Engineer: Which surface does this minibinder cover? The target is a bacterial DUF4440 domain-containing protein: MRFILFLTLLGVLAGMPTHAQKARPADQQQIAALMATQTSAWNKGDIEGFMTTYWHSDSLLFIGKNGVTYGWQATLDRYKKTYPDAAAMGKLDFKLLEFKPLASDTYLLIGKWHLERTIGDLQGHFSLILQKIKGQWKIIADHSS

The starting binder, with 63 residues, is: QEVSVMDEFLKRLKNATFEEALEILEEYAKKADKGEMTEEERQFFKGFAQMLREFEERRRLEQ

The predicted pose of the binder on its target:
Amino acid sequence: MRFILFLTLLGVLAGMPTHAQKARPADQQQIAALMATQTSAWNKGDIEGFMTTYWHSDSLLFIGKNGVTYGWQATLDRYKKTYPDAAAMGKLDFKLLEFKPLASDTYLLIGKWHLERTIGDLQGHFSLILQKIKGQWKIIADHSS
Amino acid sequence: QEVSVMDEFLKRLKNATFEEALEILEEYAKKADKGEMTEEERQFFKGFAQMLREFEERRRLEQ
């Protein structure tokens, strides 16, 4: 099965916008602020605070190099295991590249991440699905490569 | 310094409608199938497509 063909059918059926939609300035600002909260928490060594930006649900989707993790708690545990100390965590920086509305309450965000670490820098791309839940933007799906 | 497949994809995505973005993504899926990108790039598109597929399946089942 091809990587993408299935997505074309699902996107059309899901009632996505029929015309080009630009990111609304207020949403983009709120989502960028959420991402800044995430880097601020990480850079203090606070993975628990970092995780507050994620949807606190068993349905949270996290996809990394070693496969899929479902759920907020499992994702927290995976982060703690992967980044067990300050040297491993380093200093996190994001470059936010594309904000795409998927629905009035749902955005796709694509960006770059970089970890500055004395034990060797890491970097890559991320893609996130964010949803406004009870008035707050939360990450409901995360793929980081 | 070379322009990556990822950088090219993001540049095309910038002004695309959602429908155009899906068509562009399918184009890059074809490149991945042909081996016309790095393994790192292929892994990004694979994971991104998986994320979108699982998100849309969840939405469909909730209806």

Analyst: It covers the face of a beta sheet. Binder helix 1 lies by the target's Leu97, Lys100 and Ile110, while helix 3 crosses its Ile63, Ser127 and Ile129. Helices 2 and 3 also meet the target's N-terminal segment. Every structure and outcome here is a computed estimate, and nothing is measured.

Engineer: What comes of giving the binder leucine in place of Met51 and histidine in place of Phe55?

Analyst: The pair is predicted to boost binding and becomes the running best. On helix 3, Leu51 keeps most of methionine's partners, trading the target's Leu128 for Ile63. His55 holds target Ile129 but releases Ile140. Branched leucine may suit this largely hydrophobic patch, though the two effects can't be separated.

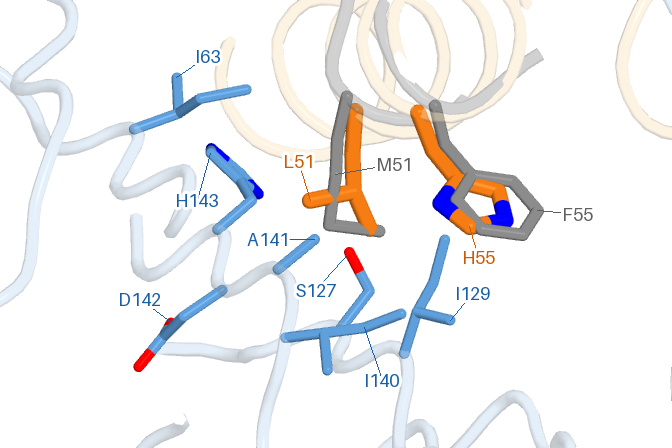
Leucine in place of Met51 and histidine in place of Phe55, with old side chains gray, new ones orange and target residues, including Ile63 and Ile129, blue. The close-ups each come from a single predicted structure, whose polar contacts are dashed; the text follows the consensus of the predictions, so the two can differ.

Engineer: Building on that, valine in place of Leu52 and tryptophan in place of Arg59?

Analyst: This is expected to be a much weaker binder. Shorter Val52 loses leucine's contact with the target's Leu10, and Trp59, like arginine, finds no lasting partner. The binder shifts, and helix 2 loses contacts with target Phe3 and Leu7.

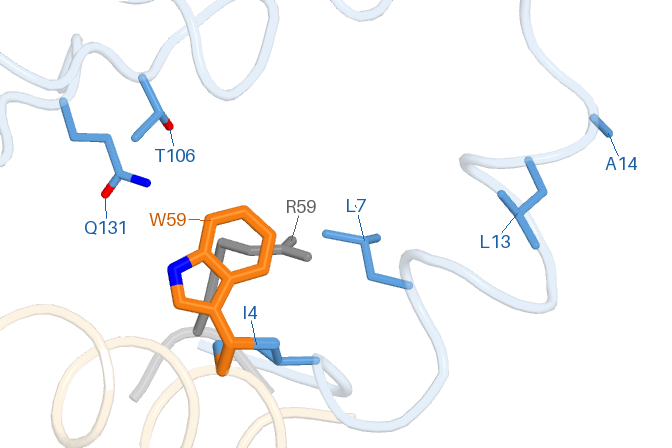
Tryptophan in place of Arg59, with target Leu7, Ala14 and Thr106.

Engineer: How about tyrosine in place of Leu10 and tryptophan in place of Ala49?

Analyst: The calculation strongly disfavors them, and gives no reliable placement of the binder. In the running best, binder Leu10 rests on target Leu97 and Ile110, and Ala49 on target Leu7. Large rings may crowd either site.

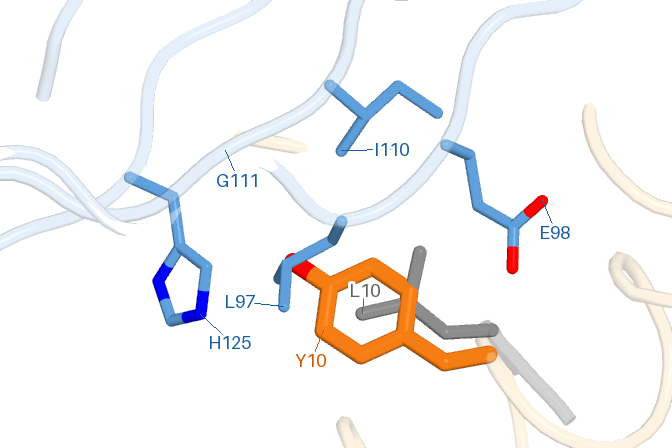
Tyrosine in place of Leu10, with target Leu97 and Ile110.

Engineer: Suppose it takes tyrosine in place of Met6, histidine in place of Leu13 and methionine in place of Arg53?

Analyst: Binding is predicted to diminish sharply. Tyr6 keeps target His125, His13 adds a hydrogen bond to target Glu98, and Met53 meets target Phe3 where arginine met Phe6. Binder contacts with target Leu7 and Trp55 disappear, which may outweigh the new bond.

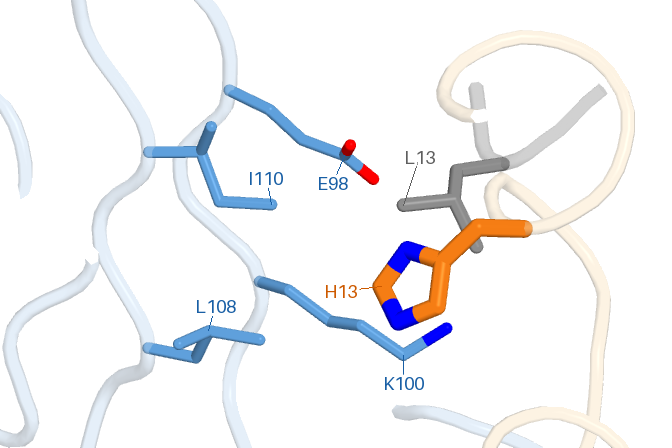
Histidine in place of Leu13, with target Glu98 and Lys100.

Engineer: And valine in place of Leu10, histidine in place of Phe48 and glutamine in place of Leu52?

Analyst: A far weaker binder is expected, with no dependable pose. All three original side chains touch hydrophobic target residues, Phe48 lying on Leu108 and Ile110. Shrinking one and making two more polar plausibly undermines that packing.

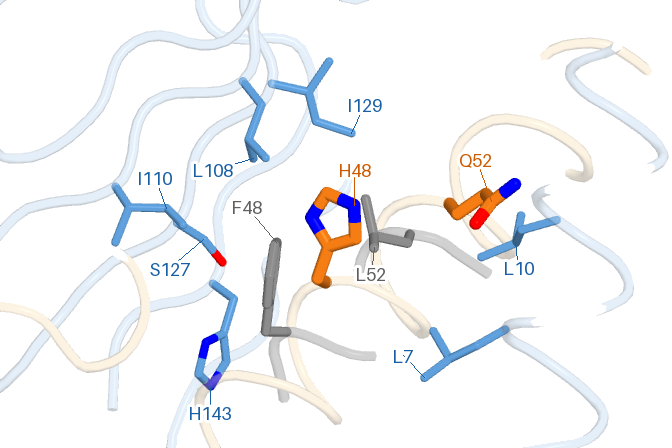
Histidine in place of Phe48 and glutamine in place of Leu52, overlaid on the earlier pose, with target Leu10, Leu108 and Ile110.

Engineer: What about aspartate in place of Leu22, isoleucine in place of Ala29 and phenylalanine in place of Glu54?

Analyst: That step is disfavored by the calculation. Phe54 retains target Leu61 and adds Ile140 and Ala141, but cannot make glutamate's hydrogen bond to target Tyr70. On helix 2, position 22 stays marginal and Ile29 loses target Phe3. The binder moves, pulling Leu51 off target Ile63.

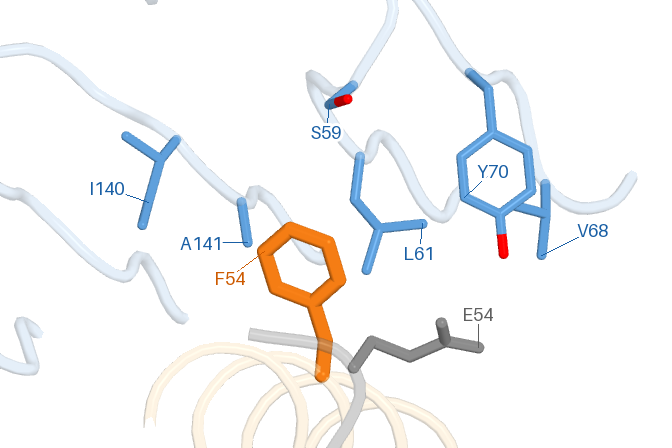
Phenylalanine in place of Glu54, with target Leu61, Tyr70 and Ile140.

Engineer: Then leucine in place of Phe9, isoleucine in place of Phe44 and glutamate in place of Arg53?

Analyst: These are predicted to diminish binding greatly, leaving the pose uncertain. Beforehand, Phe44 lies against target Ile110 and His125, Phe9 grazes that same isoleucine, and Arg53 meets target Phe6. Losing both rings may leave this part of the sheet poorly covered.

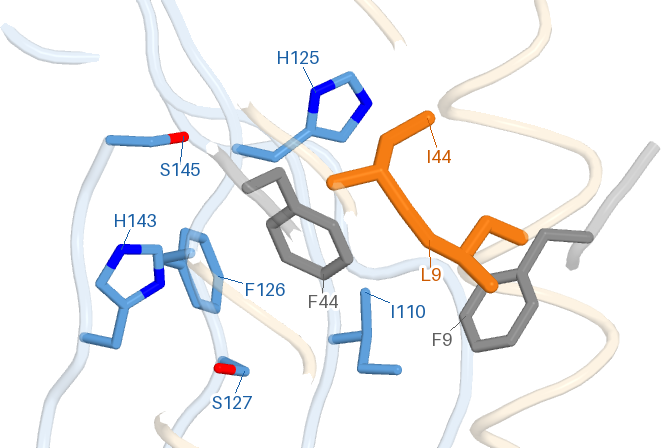
Isoleucine in place of Phe44 and leucine in place of Phe9, overlaid on the earlier pose, with target Ile110 and His125.

Engineer: What happens with tyrosine in place of Phe44, alanine in place of Phe48 and valine in place of Arg59?

Analyst: This is expected to be a stronger binder, and all three carry forward. Tyr44 leaves target Ile110 but keeps His125 and gains a hydrogen bond to Ser127. Ala48 gives up phenylalanine's packing, and Val59 has no stable contact. The binder resettles, with Phe9 and Leu13 on target Ile110. Removing the ring at 48 may make room for tyrosine's hydroxyl.

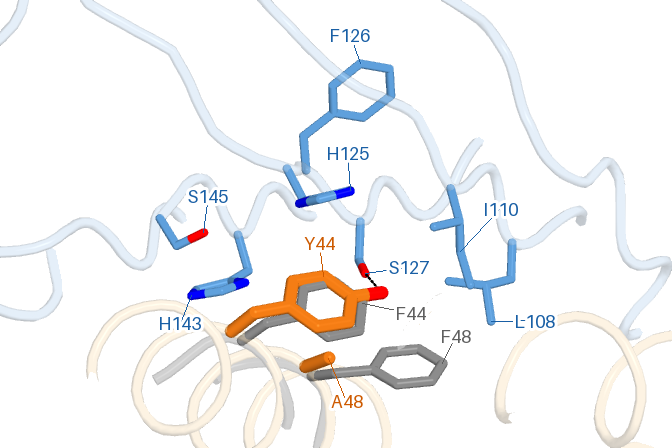
Tyrosine in place of Phe44 and alanine in place of Phe48, with target Ile110, His125 and Ser127.

Engineer: From there, isoleucine in place of Leu13, alanine in place of Phe18 and isoleucine in place of Tyr44?

Analyst: The calculation weighs heavily against them. Ile44 still touches target His125 but cannot hydrogen-bond to Ser127, one possible cause. Ile13 trades target Ile110 for packing on Glu98 and Lys100, while Ala18 offers target Leu102 a much smaller side chain.

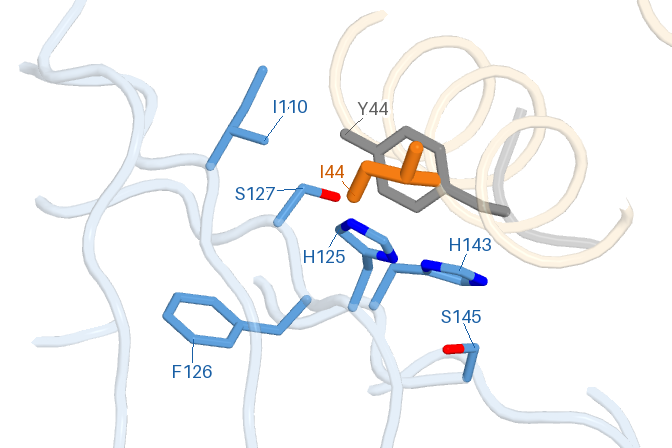
Isoleucine in place of Tyr44, with target His125 and Ser127.

Engineer: How do tyrosine in place of Gln43, methionine in place of Gln50 and tryptophan in place of His55 fare?

Analyst: They are predicted to diminish binding substantially. Previously marginal position 43 now reaches target Lys65, Met50 keeps target Ile63, and Trp55 adds target Thr106 alongside Ile129. These contacts don't explain the decline.

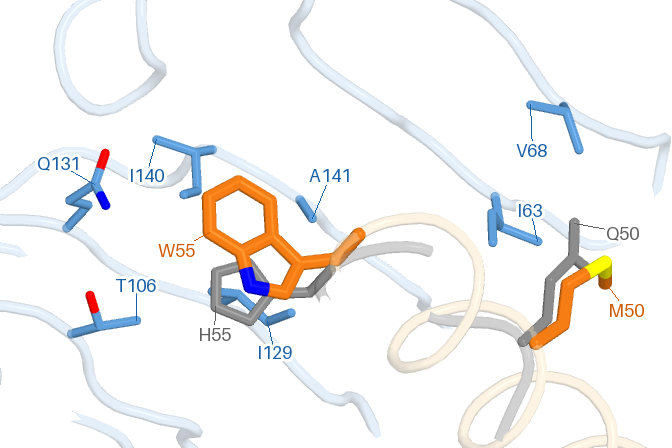
Tryptophan in place of His55 and methionine in place of Gln50, with target Ile63, Thr106 and Ile129.

Engineer: And arginine in place of Lys30, arginine in place of Glu56 and glutamine in place of Glu62?

Analyst: The calculation favors this step, making it the running best. None of the old side chains holds the target steadily, and of the new ones only Arg56 brushes its Met16. Binder Val59 gains that methionine, while Leu13 leaves target Ile110. The binder's charge shifts positive, which might matter, but the contacts offer little explanation.

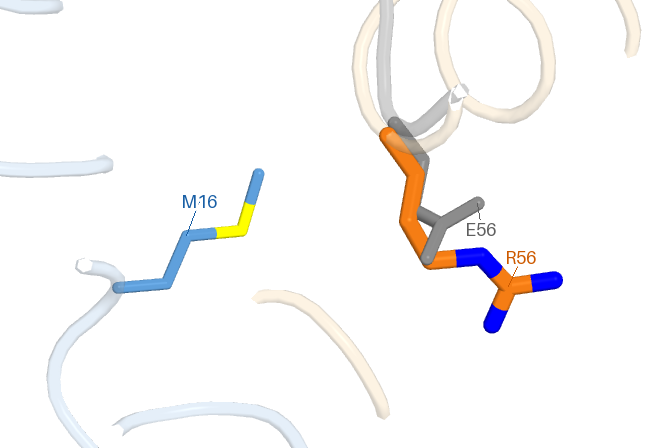
Arginine in place of Glu56, with target Met16.

Engineer: What of valine in place of Glu20, methionine in place of Tyr44 and tyrosine in place of His55?

Analyst: The result is expected to be a much weaker binder. Position 20 stays off the interface. Tyr55 spreads beyond target Ile129 to Leu102, Thr106 and Ile140, but Met44 lacks the bond to target Ser127. Binder Leu10 also loses target Ile110, and Leu51 loses target Ile63, so the added packing may come at the expense of central contacts.

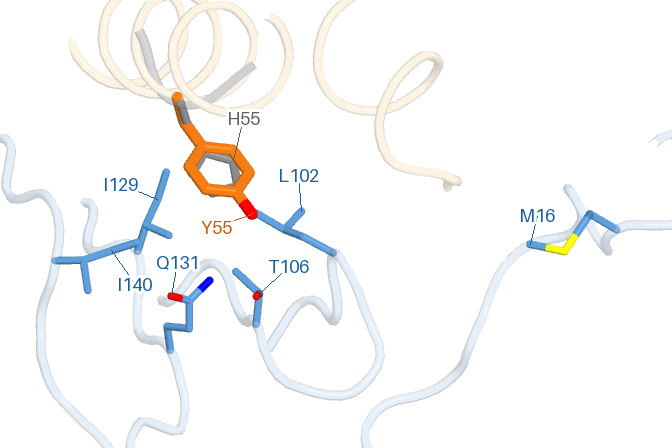
Tyrosine in place of His55, with target Leu102, Thr106, Ile129 and Ile140.

Engineer: Say we take tryptophan in place of Glu19, histidine in place of Tyr44 and leucine in place of Gly47?

Analyst: Those are strongly disfavored, and the calculation finds no convincing pose. Glu19 has no regular partner to lose. Histidine may be too short to bond with target Ser127 as tyrosine does, and leucine may crowd the spot where glycine skims target Ile63 and His143.

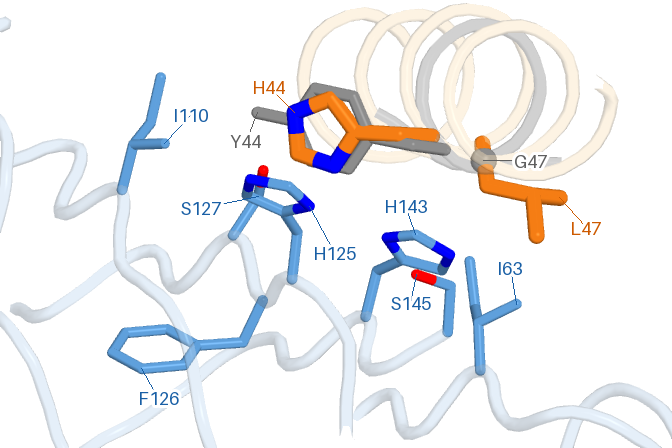
Histidine in place of Tyr44 and leucine in place of Gly47, with target Ile63, Ser127 and His143.

Engineer: What about glutamine in place of Asn15, threonine in place of Tyr44 and tyrosine in place of Gln63?

Analyst: Predicted binding diminishes steeply, and the binder's position is again unresolved. In the running best, loop residue Asn15 grazes target Ala20 and Lys100, and terminal Gln63 touches target Ala14. Threonine keeps a hydroxyl at 44, but probably holds it too far from target Ser127.

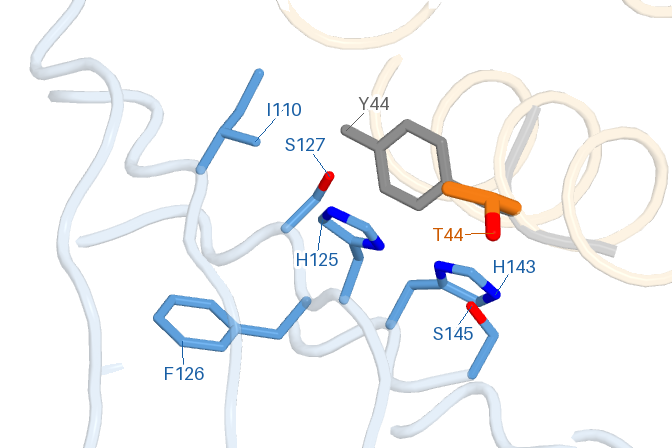
Threonine in place of Tyr44, overlaid on the earlier pose, with target His125 and Ser127.

Engineer: And asparagine in place of Leu10, valine in place of Ala16 and phenylalanine in place of Tyr44?

Analyst: That is expected to be a far weaker binder. Polar Asn10 only skims the target's Leu97 and Ile110, which leucine covers. Phe44 regains target Ile110 but forfeits the Ser127 bond. Val16 keeps its backbone hydrogen bond to target Lys100, while binder Lys14 loses its own. Several losses could share the blame.

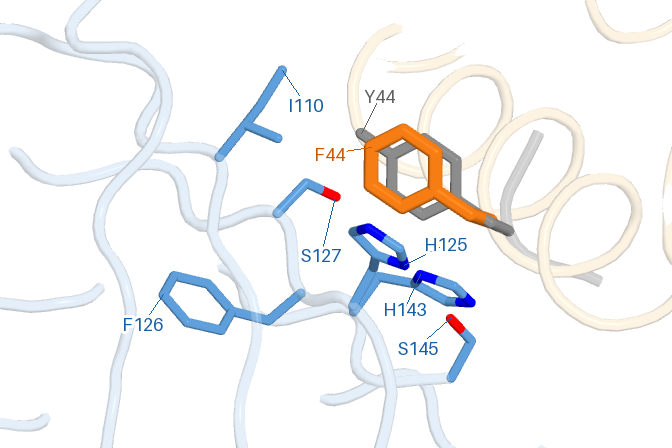
Phenylalanine in place of Tyr44, with target Ile110, His125 and Ser127.

Engineer: How does it do with leucine in place of Met6, valine in place of Leu10 and tyrosine in place of Leu51?

Analyst: The calculation disfavors this by a wide margin and yields no trustworthy pose. Met6 and Leu10 normally seat helix 1 on target His125, Leu97 and Ile110. Leu51 nestles among target Ile63, Ile129 and His143, where tyrosine may be too bulky.

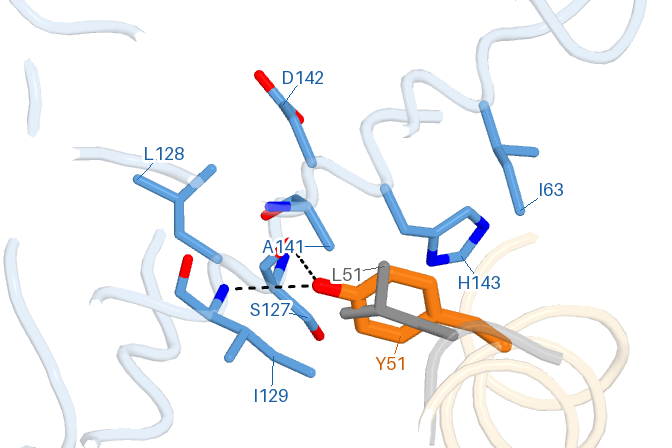
Tyrosine in place of Leu51, with target Ile63, Ile129 and His143.

Engineer: Then phenylalanine in place of Leu13, arginine in place of Leu52 and aspartate in place of Glu54?

Analyst: They are predicted to diminish binding greatly. Phe13 adds target Glu98 and Ile110, but binder Leu10 loses that isoleucine, perhaps displaced by the ring. Charged Arg52 gives up leucine's hydrophobic contact with target Leu108. Asp54 still meets target Leu61.

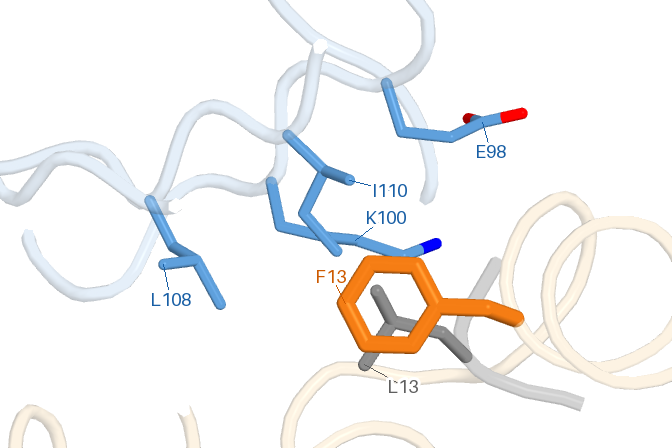
Phenylalanine in place of Leu13, with target Glu98, Lys100 and Ile110.

Engineer: What about glycine in place of Asn15 and lysine in place of Glu36?

Analyst: Predicted binding is about unchanged, so the running best stands. Both sit in loops. Gly15 grazes target Ala20 and Lys100 as asparagine does, and position 36 remains without a partner. Binder Lys14 loses its backbone bond to target Lys100 at no evident cost.

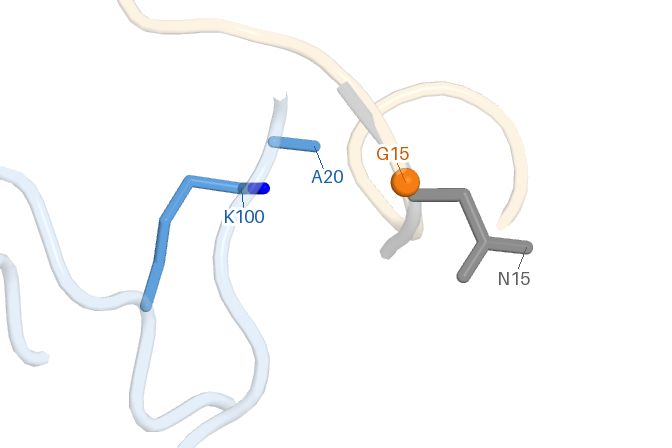
Glycine in place of Asn15, with target Ala20 and Lys100.

Engineer: Which design comes out best overall?

Analyst: The one carrying Arg30, Tyr44, Ala48, Leu51, His55, Arg56, Val59 and Gln62. Its interface is confidently modelled, and it is expected to be a much stronger binder than the start. Its sequence is: QEVSVMDEFLKRLKNATFEEALEILEEYARKADKGEMTEEERQYFKGAAQLLREHRERVRLQQ

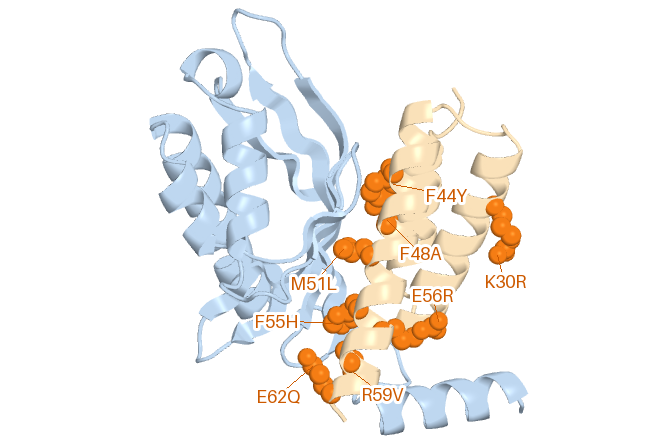
The whole final complex, with the target pale blue, the binder pale orange and side chains that differ from the start as orange spheres.

Engineer: So what does this target want from a binder?

Analyst: The predictions favor medium-sized hydrophobic side chains on the sheet: binder Leu10 on target Leu97 and Ile110, Leu51 between target Ile63 and Ile129, and Leu52 on target Leu108. They favor tyrosine at 44, long enough to lie on target His125 and hydrogen-bond to Ser127, together with a small residue at 48 and a compact histidine at 55. The backbone of binder Leu13 and Ala16 holds target Lys100.

The calculation disfavors designs that shrink Leu10 or Leu52 or make them polar, replace Tyr44, or put large rings at 10, 13, 51 or 55, even where contacts are added. Every step combines replacements, so these preferences for single positions remain inferences.